Nanobody design against the adenylyltransferase MntA

This site on the protein adenylyltransferase MntA of Thermococcus cleftensis poses a mixed chemical problem. Hydrophobic side chains lie beside acidic ones, and covering the former risks cutting the latter off from water.

Target sequence: MAMLTLEEIESILTAHKKELRERFGVREIGVFGSYVRGEAKEDSDVDILVDFEEIPSLLKFIELEEYLEALLGLRVDLVMKSSLKSGIAKTVLREVVYV

Starting nanobody (VHH): QWQLVESGGGLVQAGGSLRLSCTASGFTISRTSMGWYRQTAGNEREWVAFITSLGLANYADSVKGRFTISRDNAKNTVYLQMNSLKPEDTAVYYCAAADRRDGELSWGQGTPVTVSS

In silico complex, binder last:
């Protein structure tokens, strides 16, 4: 199982930004966590921060998570920007790399 | 075999509270997004709240501030605390779990909630 670099993840997400917006209502998307800090291992999940035009239903949320997992070939921990608690938000927003 | 079993529904007066529970068997919820939907006769199920595997909660506008979703992974259970209930909250409430095999939701059988005026 091949690991992706942060740059490869960013490239894949950039290439699909139109579908992310049109199909899933994604306004912003970025990577944070171990992949950004250079601490990712072969079995690491990719932490993805997403912001939506409207808060999605559970069904739409899991559809997006699975779509991203299929694109990247990696497990994805999908986090909505709107659901971050204030203490955690500062850490995530400081390190996130938007695409 | 997978099952989701809801409980806690019933009859309550407007302004009252109920706590719904949903216990999973046949799988663990620890890495699964879980949620609640509700349905009135003749209508599609509408989402109410969901909580991600990371414990981050999201709510429909109609219930925000009144309902709280939470999870207890050790008990394999998700809760919906419903406060300040209104007659328009009357519905059958369904627990839902992300089904990793086909990208769809798995559902319980539902628990009816009736809010009288």
């Amino acid at each position: 199982m091949a690991m992706l670099t942060l740059e490869e993840i960013e490239s894949i997400l950039t290439a699909h930004k139109k579908e992310l917006r049109e199909r899933f209502g994604v306004r912003e998307i970025g990577v944070f966590g171990s992949y950004v800090r250079g601490e990712a291992k072969e079995d690491s999940d990719v932490d993805i921060l997403v912001d939506f035009e409207e808060i999605p239903s559970l069904l739409k949320f899991i559809e997006l998570e699975e779509y991203l997992e299929a694109l990247l070939g990696l497990r994805v921990d999908l986090v909505m920007k709107s659901s971050l608690k204030s203490g955690i938000a500062k850490t995530v927003l400081r390190e996130v790399v938007y695409v | 075999q997978w099952q989701l079993v809801e409980s806690g529904g019933g009859l309550v007066q407007a302004g009252g509270s109920l706590r719904l529970s949903c216990t999973a068997s046949g799988f663990t919820i620890s890495r699964t997004s879980m949620g609640w939907y509700r349905q009135t006769a003749g209508n599609e199920r509408e989402w109410v709240a969901f909580i991600t595997s990371l414990g981050l909660a999201n709510y429909a506008d109609s219930v925000k501030g009144r309902f709280t979703i939470s999870r207890d992974n050790a008990k394999n259970t998700v809760y919906l605390q419903m406060n300040s209930l209104k007659p328009e909250d009357t519905a059958v409430y369904y627990c839902a779990a992300a089904d990793r095999r086909d990208g769809e939701l798995s559902w319980g059988q539902g628990t009816p909630v009736t809010v009288s005026s």

All structures and effects on binding described here were computed, not measured in a laboratory. Numbering is sequential along each chain and follows no antibody scheme.

At the start, the binder's framework W47 lay against target I55, P56 and S57, while its Y37 hydrogen-bonded to the backbone of target L59. In CDR2, F50, T52 and N58 together covered target S57, L58, F61 and M80. In CDR3, A98 and L105 covered target L58, L59 and I62. Binder R31 and R100 formed salt bridges with target D45 and E69, respectively.

Trial 1 combined N58→L, D99→S and G103→P. N58 had rested on target M80, while the two CDR3 residues grazed the target helix carrying E66. Put simply, the binder was predicted to stick far less tightly. It could not be placed reliably on the target, so no contacts explained the loss, and the starting sequence remained the working design.

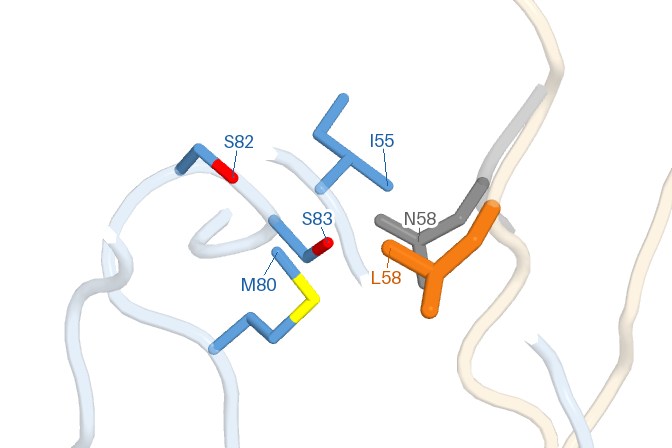
N58→L near target I55, M80, S82 and S83, with the old side chain gray, the new one orange and target residues blue. These views use one predicted model apiece and draw its polar contacts as dashes; the discussion ignores those that don't recur across predictions.

Trial 2 made S53→R and L56→F in CDR2. S53 had no lasting contact, and L56 only brushed target V79 and S83. When introduced together, the changes greatly improved predicted binding, and both were kept. R53 formed salt bridges with target E65, E69 and D77 and a hydrogen bond to the V76 backbone, despite lying near target R75. F56 covered target V79, S83 and L84. Binder L54 settled on target D77, while R31 lost its salt bridge. Charge pairing and a broader hydrophobic contact probably both helped.

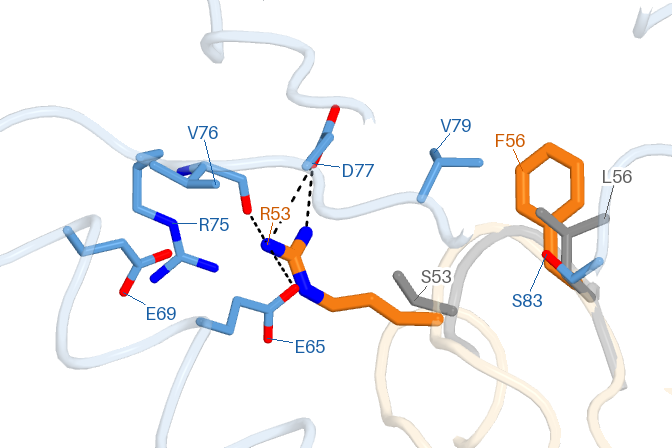
S53→R and L56→F with target E65, E69, R75, V76, D77, V79 and S83.

In trial 3 the binder was altered by F56→W, on target V79, S83 and L84, and by E104→Y, at a CDR3 position skimming target I62. Its modelled grip stayed about as it was, and neither change was kept. W56 additionally reached target I88, Y104 found no steady partner, and binder R31 regained target D45. Phenylalanine was apparently large enough already.

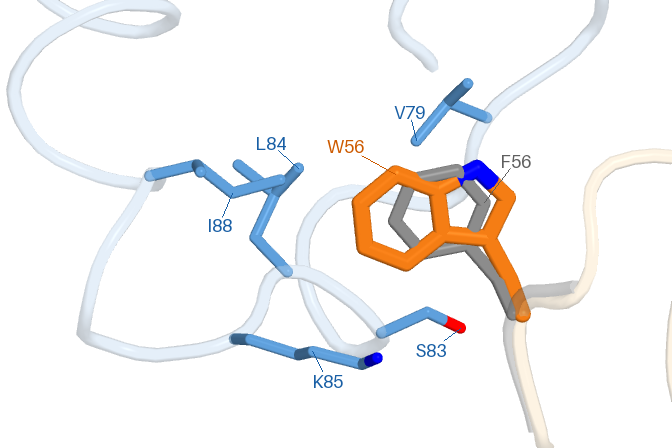
F56→W beside target V79, S83, L84, K85 and I88.

Trial 4 made D99→E, G103→T and E104→Q in CDR3. In the working design D99 had no steady contact, the G103 backbone hydrogen-bonded to target E66, and E104 grazed target I62. In short, the binder was predicted to stick more tightly, and all three were carried forward. T103 kept the backbone bond, added another hydrogen bond to E66 and lay against target I62, E63 and E66. E99 and Q104 made only glancing contact. Threonine's fit may explain the gain, as may removing a negative charge near an acidic helix.

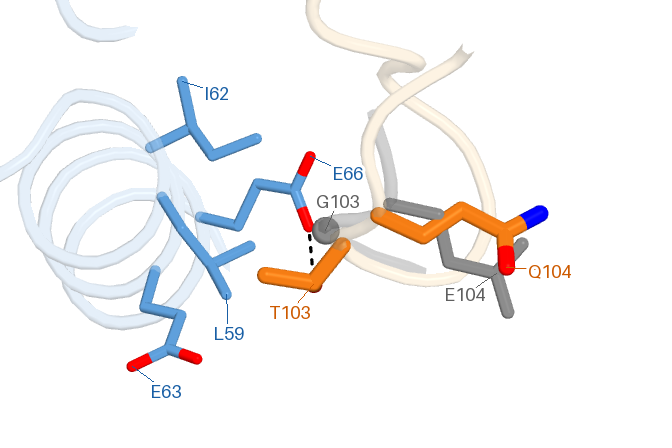
G103→T and E104→Q alongside target L59, I62, E63 and E66.

Trial 5 introduced R53→S, E99→S and T103→P. R53 had paired with target E65 and D77, E99 had brushed target E66, and T103 had hydrogen-bonded to it. Together the changes severely impaired predicted binding and were dropped. S53 held no contact, and P103 touched target E63 and E66 without hydrogen bonding, as expected of a residue with neither a backbone NH nor a hydroxyl. New bonds to E66 from the backbones of binder R101 and D102 apparently did not compensate.

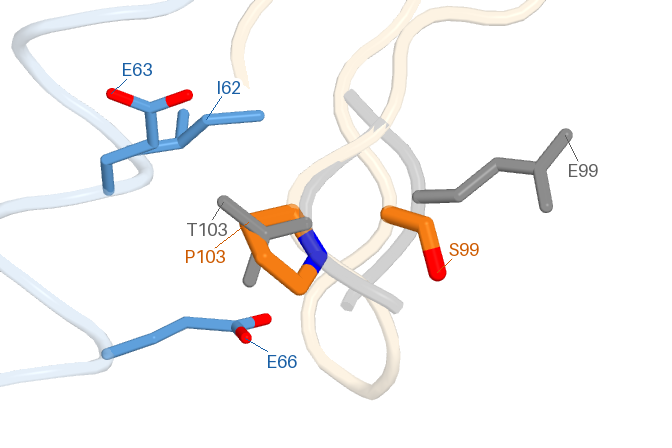
T103→P and E99→S near target I62, E63 and E66.

Trial 6 altered the binder by I29→V, at a CDR1 position with no steady target contact. Its computed grip was thereby tightened, and V29 entered the working design. Valine made no lasting contact either, and binder T103 came away from target I62. The contacts did not explain this gain.

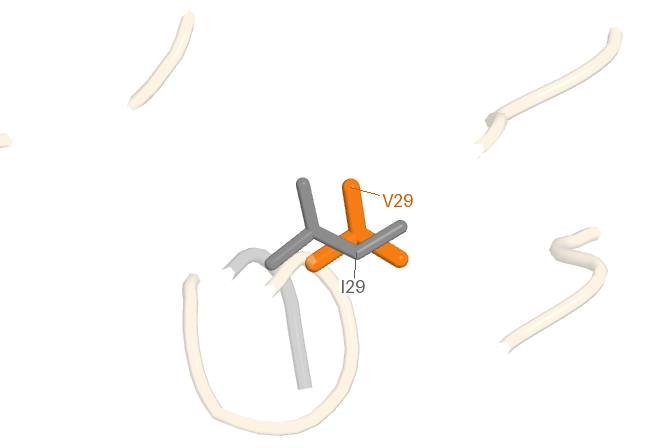
I29→V, with no target residue close enough to draw.

Trial 7 made Y59→F in CDR2, where the tyrosine only grazed target I55. Put simply, the binder was expected to stick much as before, so Y59 stayed. Phenylalanine made the same faint contact, suggesting that the hydroxyl mattered little. Binder T103 regained target I62 but lost its backbone bond to E66.

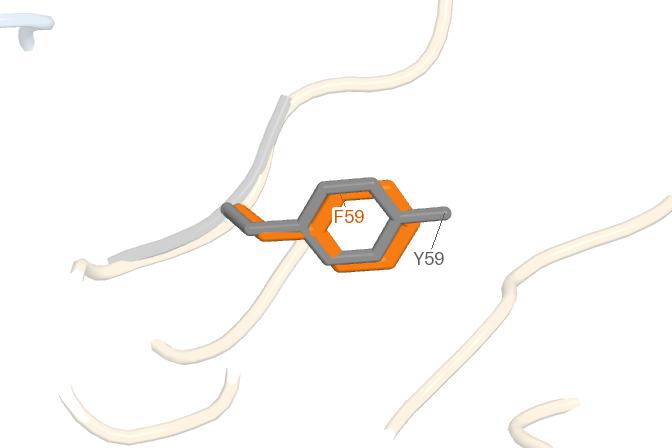
Y59→F, with no target residue near enough to show.

Trial 8 paired T52→I with L105→M. T52 had rested on target F61, and L105 on target L58 and L59. In this binder the pair greatly weakened predicted binding and was discarded. I52 added target V79, M105 lost target L59, and binder L54 shifted from target D77 to V79. Either a displaced CDR2 or poorer coverage of the target leucines could have been responsible.

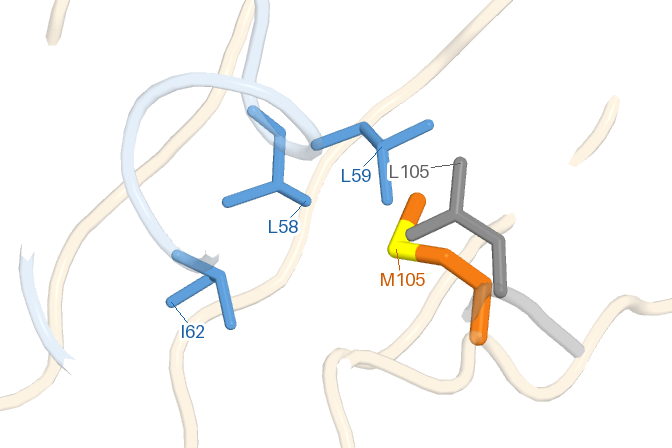
L105→M beside target L58, L59 and I62.

In trial 9 the binder received D102→K and L105→F, replacing an aspartate that brushed target E66 and the leucine on target L58 and L59. Its modelled grip was greatly loosened, and neither was kept. K102 found no steady partner. F105 still met both leucines, but binder T103 lost target E63 and its backbone bond to E66, and F56 lost target L84. The bulkier ring may have disturbed the fit, though its effect was not isolated.

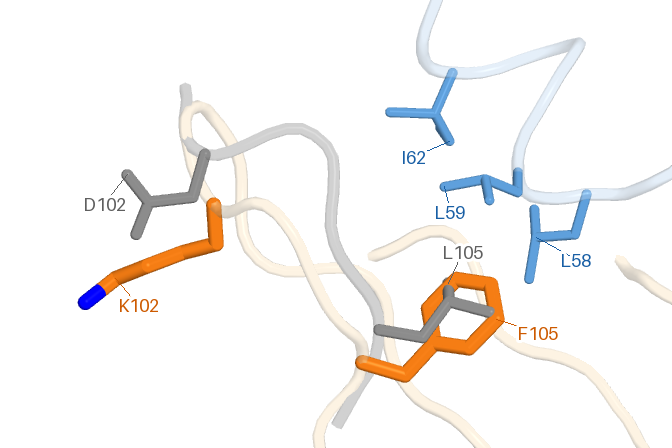
L105→F and D102→K with target L58, L59 and I62.

Trial 10 reversed a charge with E99→R, at the fringe of target E66. The binder was predicted to stick about as before, and E99 stayed. Arginine also only brushed E66, while binder F56 reached target I88. With no salt bridge formed, the charge here seemed to matter little.

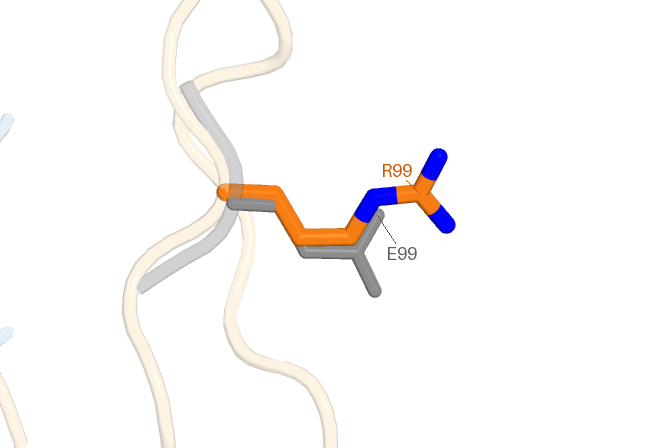
E99→R, with no target residue within drawing range.

Trial 11 combined R53→S, R101→E and T103→P. R53 had bridged target E65 and D77, while the R101 backbone and T103 hydrogen-bonded to target E66. Once introduced, the changes impaired predicted binding and were set aside. All those polar contacts disappeared, although P103 lay on target I62, E63 and E66. Binder D102 also came close to E66, so repulsion between acids may have added to the cost.

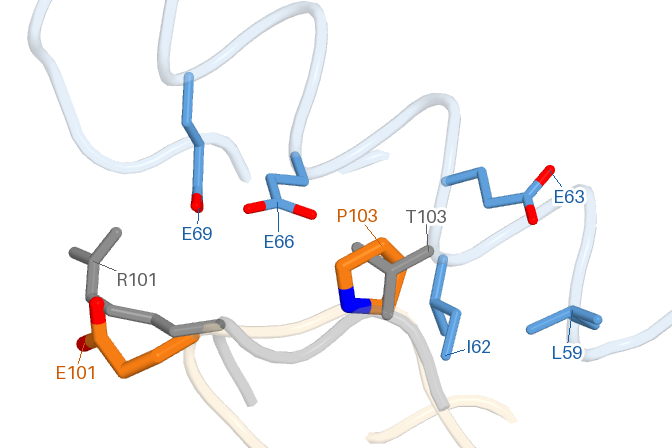
T103→P and R101→E near target L59, I62, E63, E66 and E69.

Trial 12 altered the binder by R53→S, D102→G and T103→A. R53 had held target E65 and D77, while D102 skimmed target E66 and T103 bonded to it. The computed grip remained about the same, and the working design stood. S53 again made no steady contact, but the backbones of G102 and A103 both bonded to E66, and A103 touched target I62 and E63. A more flexible, less acidic CDR3 may have offset the missing arginine.

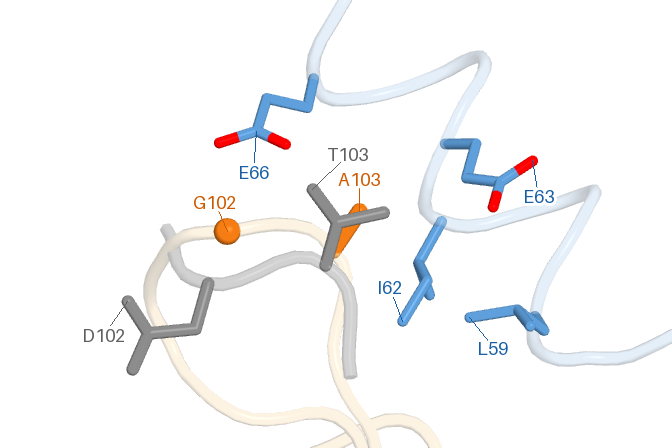
T103→A and D102→G beside target L59, I62, E63 and E66.

Trial 13 made L54→Y and Q104→F. L54 had lain against target D77, and Q104 had lightly touched target L59 and I62. Put plainly, the binder was predicted to stick far less tightly, and both were rejected. F104 stayed peripheral. Y54 hydrogen-bonded to target D45 and the V76 backbone, while binder R53 lost target V76 and D77 and gained E69. Binder F50 also left target M80. The tyrosine probably won its contacts at its neighbours' expense.

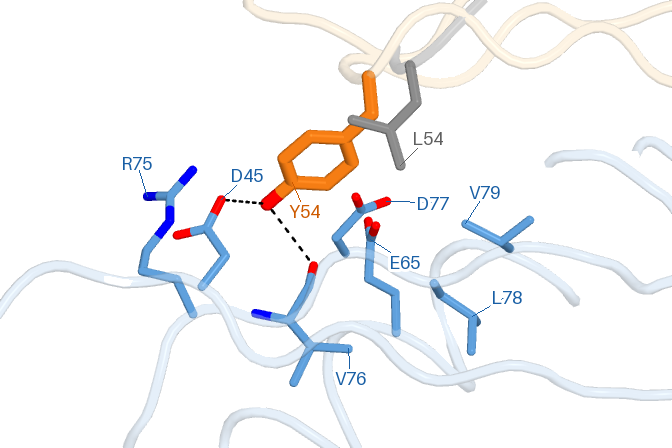
L54→Y among target D45, E65, R75, V76 and D77.

Trial 14 replaced two rings through F50→I and F56→N. F50 had covered target S57, L58, F61 and M80, and F56 had covered target V79, S83 and L84. Introduced together, they sharply impaired predicted binding and were not retained. No dependable bound arrangement emerged, so the loss of hydrophobic surface is only a plausible cause.

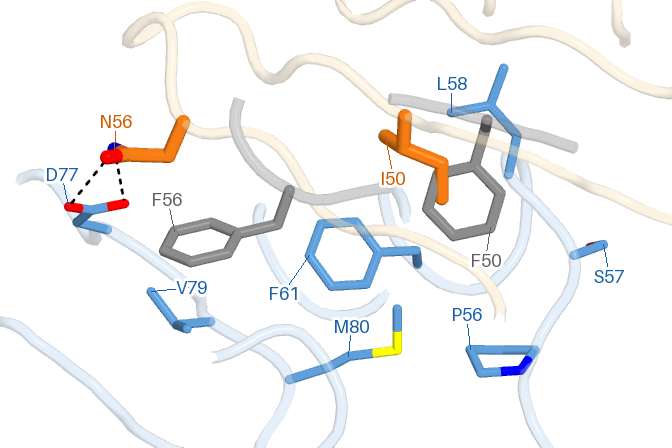
F50→I and F56→N with target S57, L58, F61, V79 and M80.

In trial 15 the binder was altered by Y59→V, removing the ring that grazed target I55. Its predicted grip was essentially unchanged, and Y59 was retained. Valine had no steady contact, while binder N58 picked up target I55 and F56 reached target I88. Binder position 59 again appeared to contribute little.

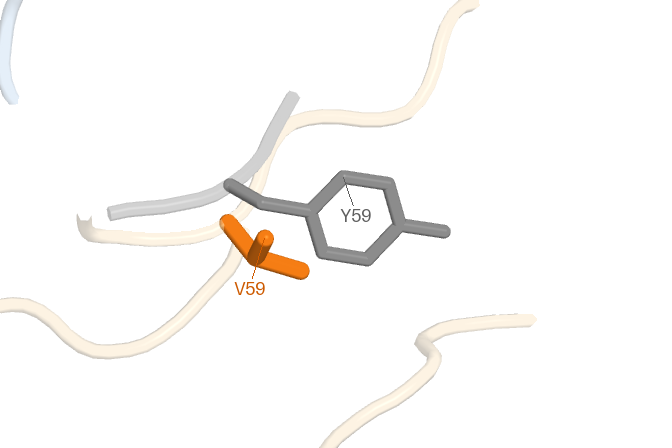
Y59→V, with no target residue close enough to appear.

Trial 16 combined F50→R, F56→Y and D102→N. The phenylalanines had covered the patches around target F61 and V79, and D102 had brushed target E66. Overall, the binder was expected to stick about as tightly as before, and none was adopted. R50 lay along target P56, L58 and F61 and hydrogen-bonded to the P56 and S57 backbones. Y56 met target V79, S83 and K85, binder N58 bonded to S83, and N102 stayed marginal. Arginine's long chain and polar tip may have stood in for the ring.

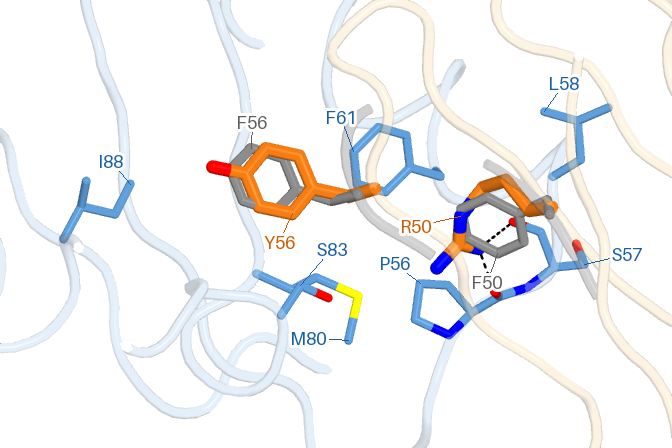
F50→R and F56→Y near target P56, S57, L58, F61, M80 and S83.

Trial 17 made Q104→V, at the edge of target L59 and I62. In this binder it had no appreciable effect on predicted binding and was not kept. Valine's contact was equally faint. Binder T103 lost its hydrogen bonds to target E66 but regained I62, and binder R100 formed a salt bridge with E66, possibly an even exchange.

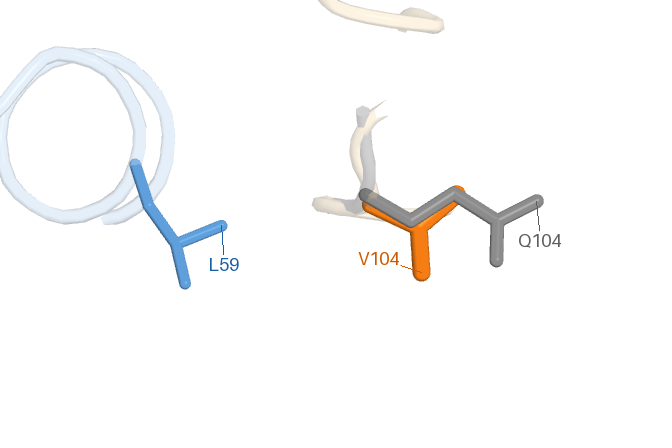
Q104→V beside target L59.

Trial 18 altered the binder by R53→S, F56→L and T103→L. The old residues had engaged, in turn, target E65 and D77, the V79 patch, and E63 and E66. The modelled grip was loosened, and the changes were dropped. S53 had no steady partner, L56 kept only target V79, and L103 touched target I62 and E66 without hydrogen bonds. New contact between binder R100 and target E65 apparently fell short of covering these losses.

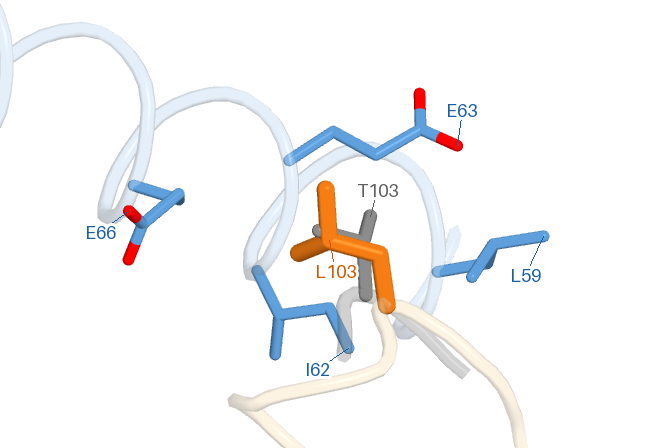
T103→L alongside target L59, I62, E63 and E66.

Trial 19 made R53→H alone, replacing the partner of target E65, D77 and the V76 backbone. Put simply, the binder was predicted to stick less tightly, so R53 stayed. Histidine scarcely reached the two acids, binder F56 lost target L84, and T103 lost its backbone bond to target E66. Histidine was probably too short and too seldom charged to do arginine's work.

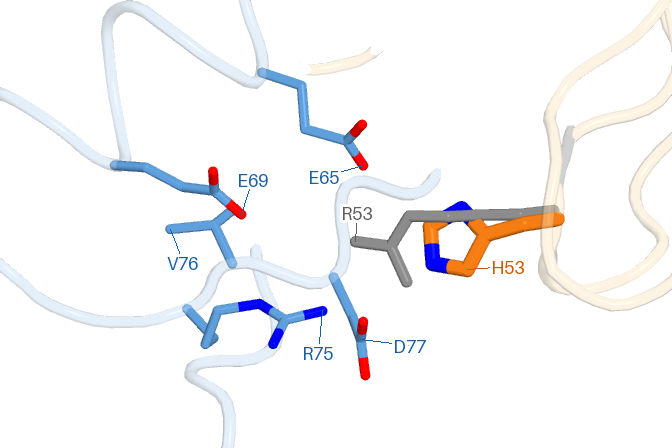
R53→H among target E65, E69, R75, V76 and D77.

The best design overall was the one reached in trial 6, carrying I29→V, S53→R, L56→F, D99→E, G103→T and E104→Q. It was predicted to bind far better than the start, with a confidently modelled interface.

Final sequence: QWQLVESGGGLVQAGGSLRLSCTASGFTVSRTSMGWYRQTAGNEREWVAFITRLGFANYADSVKGRFTISRDNAKNTVYLQMNSLKPEDTAVYYCAAAERRDTQLSWGQGTPVTVSS

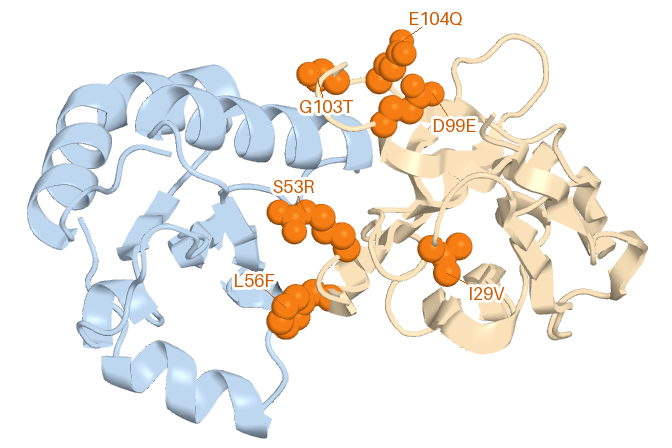
The whole final complex, with the target pale blue, the binder pale orange and side chains that differ from the start as orange spheres.

The predictions favor a binder that covers this target's hydrophobic patches and gives the neighbouring acids polar partners. Coverage came mainly from binder W47 on target I55 to S57, F50 and T52 around target F61, F56 on target V79, S83 and L84, and A98 and L105 on target I62, L58 and L59. An aromatic ring is favored at binder position 56, where tryptophan and tyrosine were tolerated in combinations, as was arginine at 50. For the acids, the predictions favor arginine at binder 53 facing target E65 and D77, and a small residue with a free backbone NH, such as threonine, at 103 beside target E66, with binder R100 pairing with target E69. Losing R53 was harmless only alongside G102 and A103. Valine is favored at binder 29 for no evident reason, while 59 and 99 appear permissive.

The predictions argue against proline at binder 103, tyrosine at 54, replacing L105, and exchanging both F50 and F56 for smaller side chains, although each of these warnings rests on trials in which several changes came together.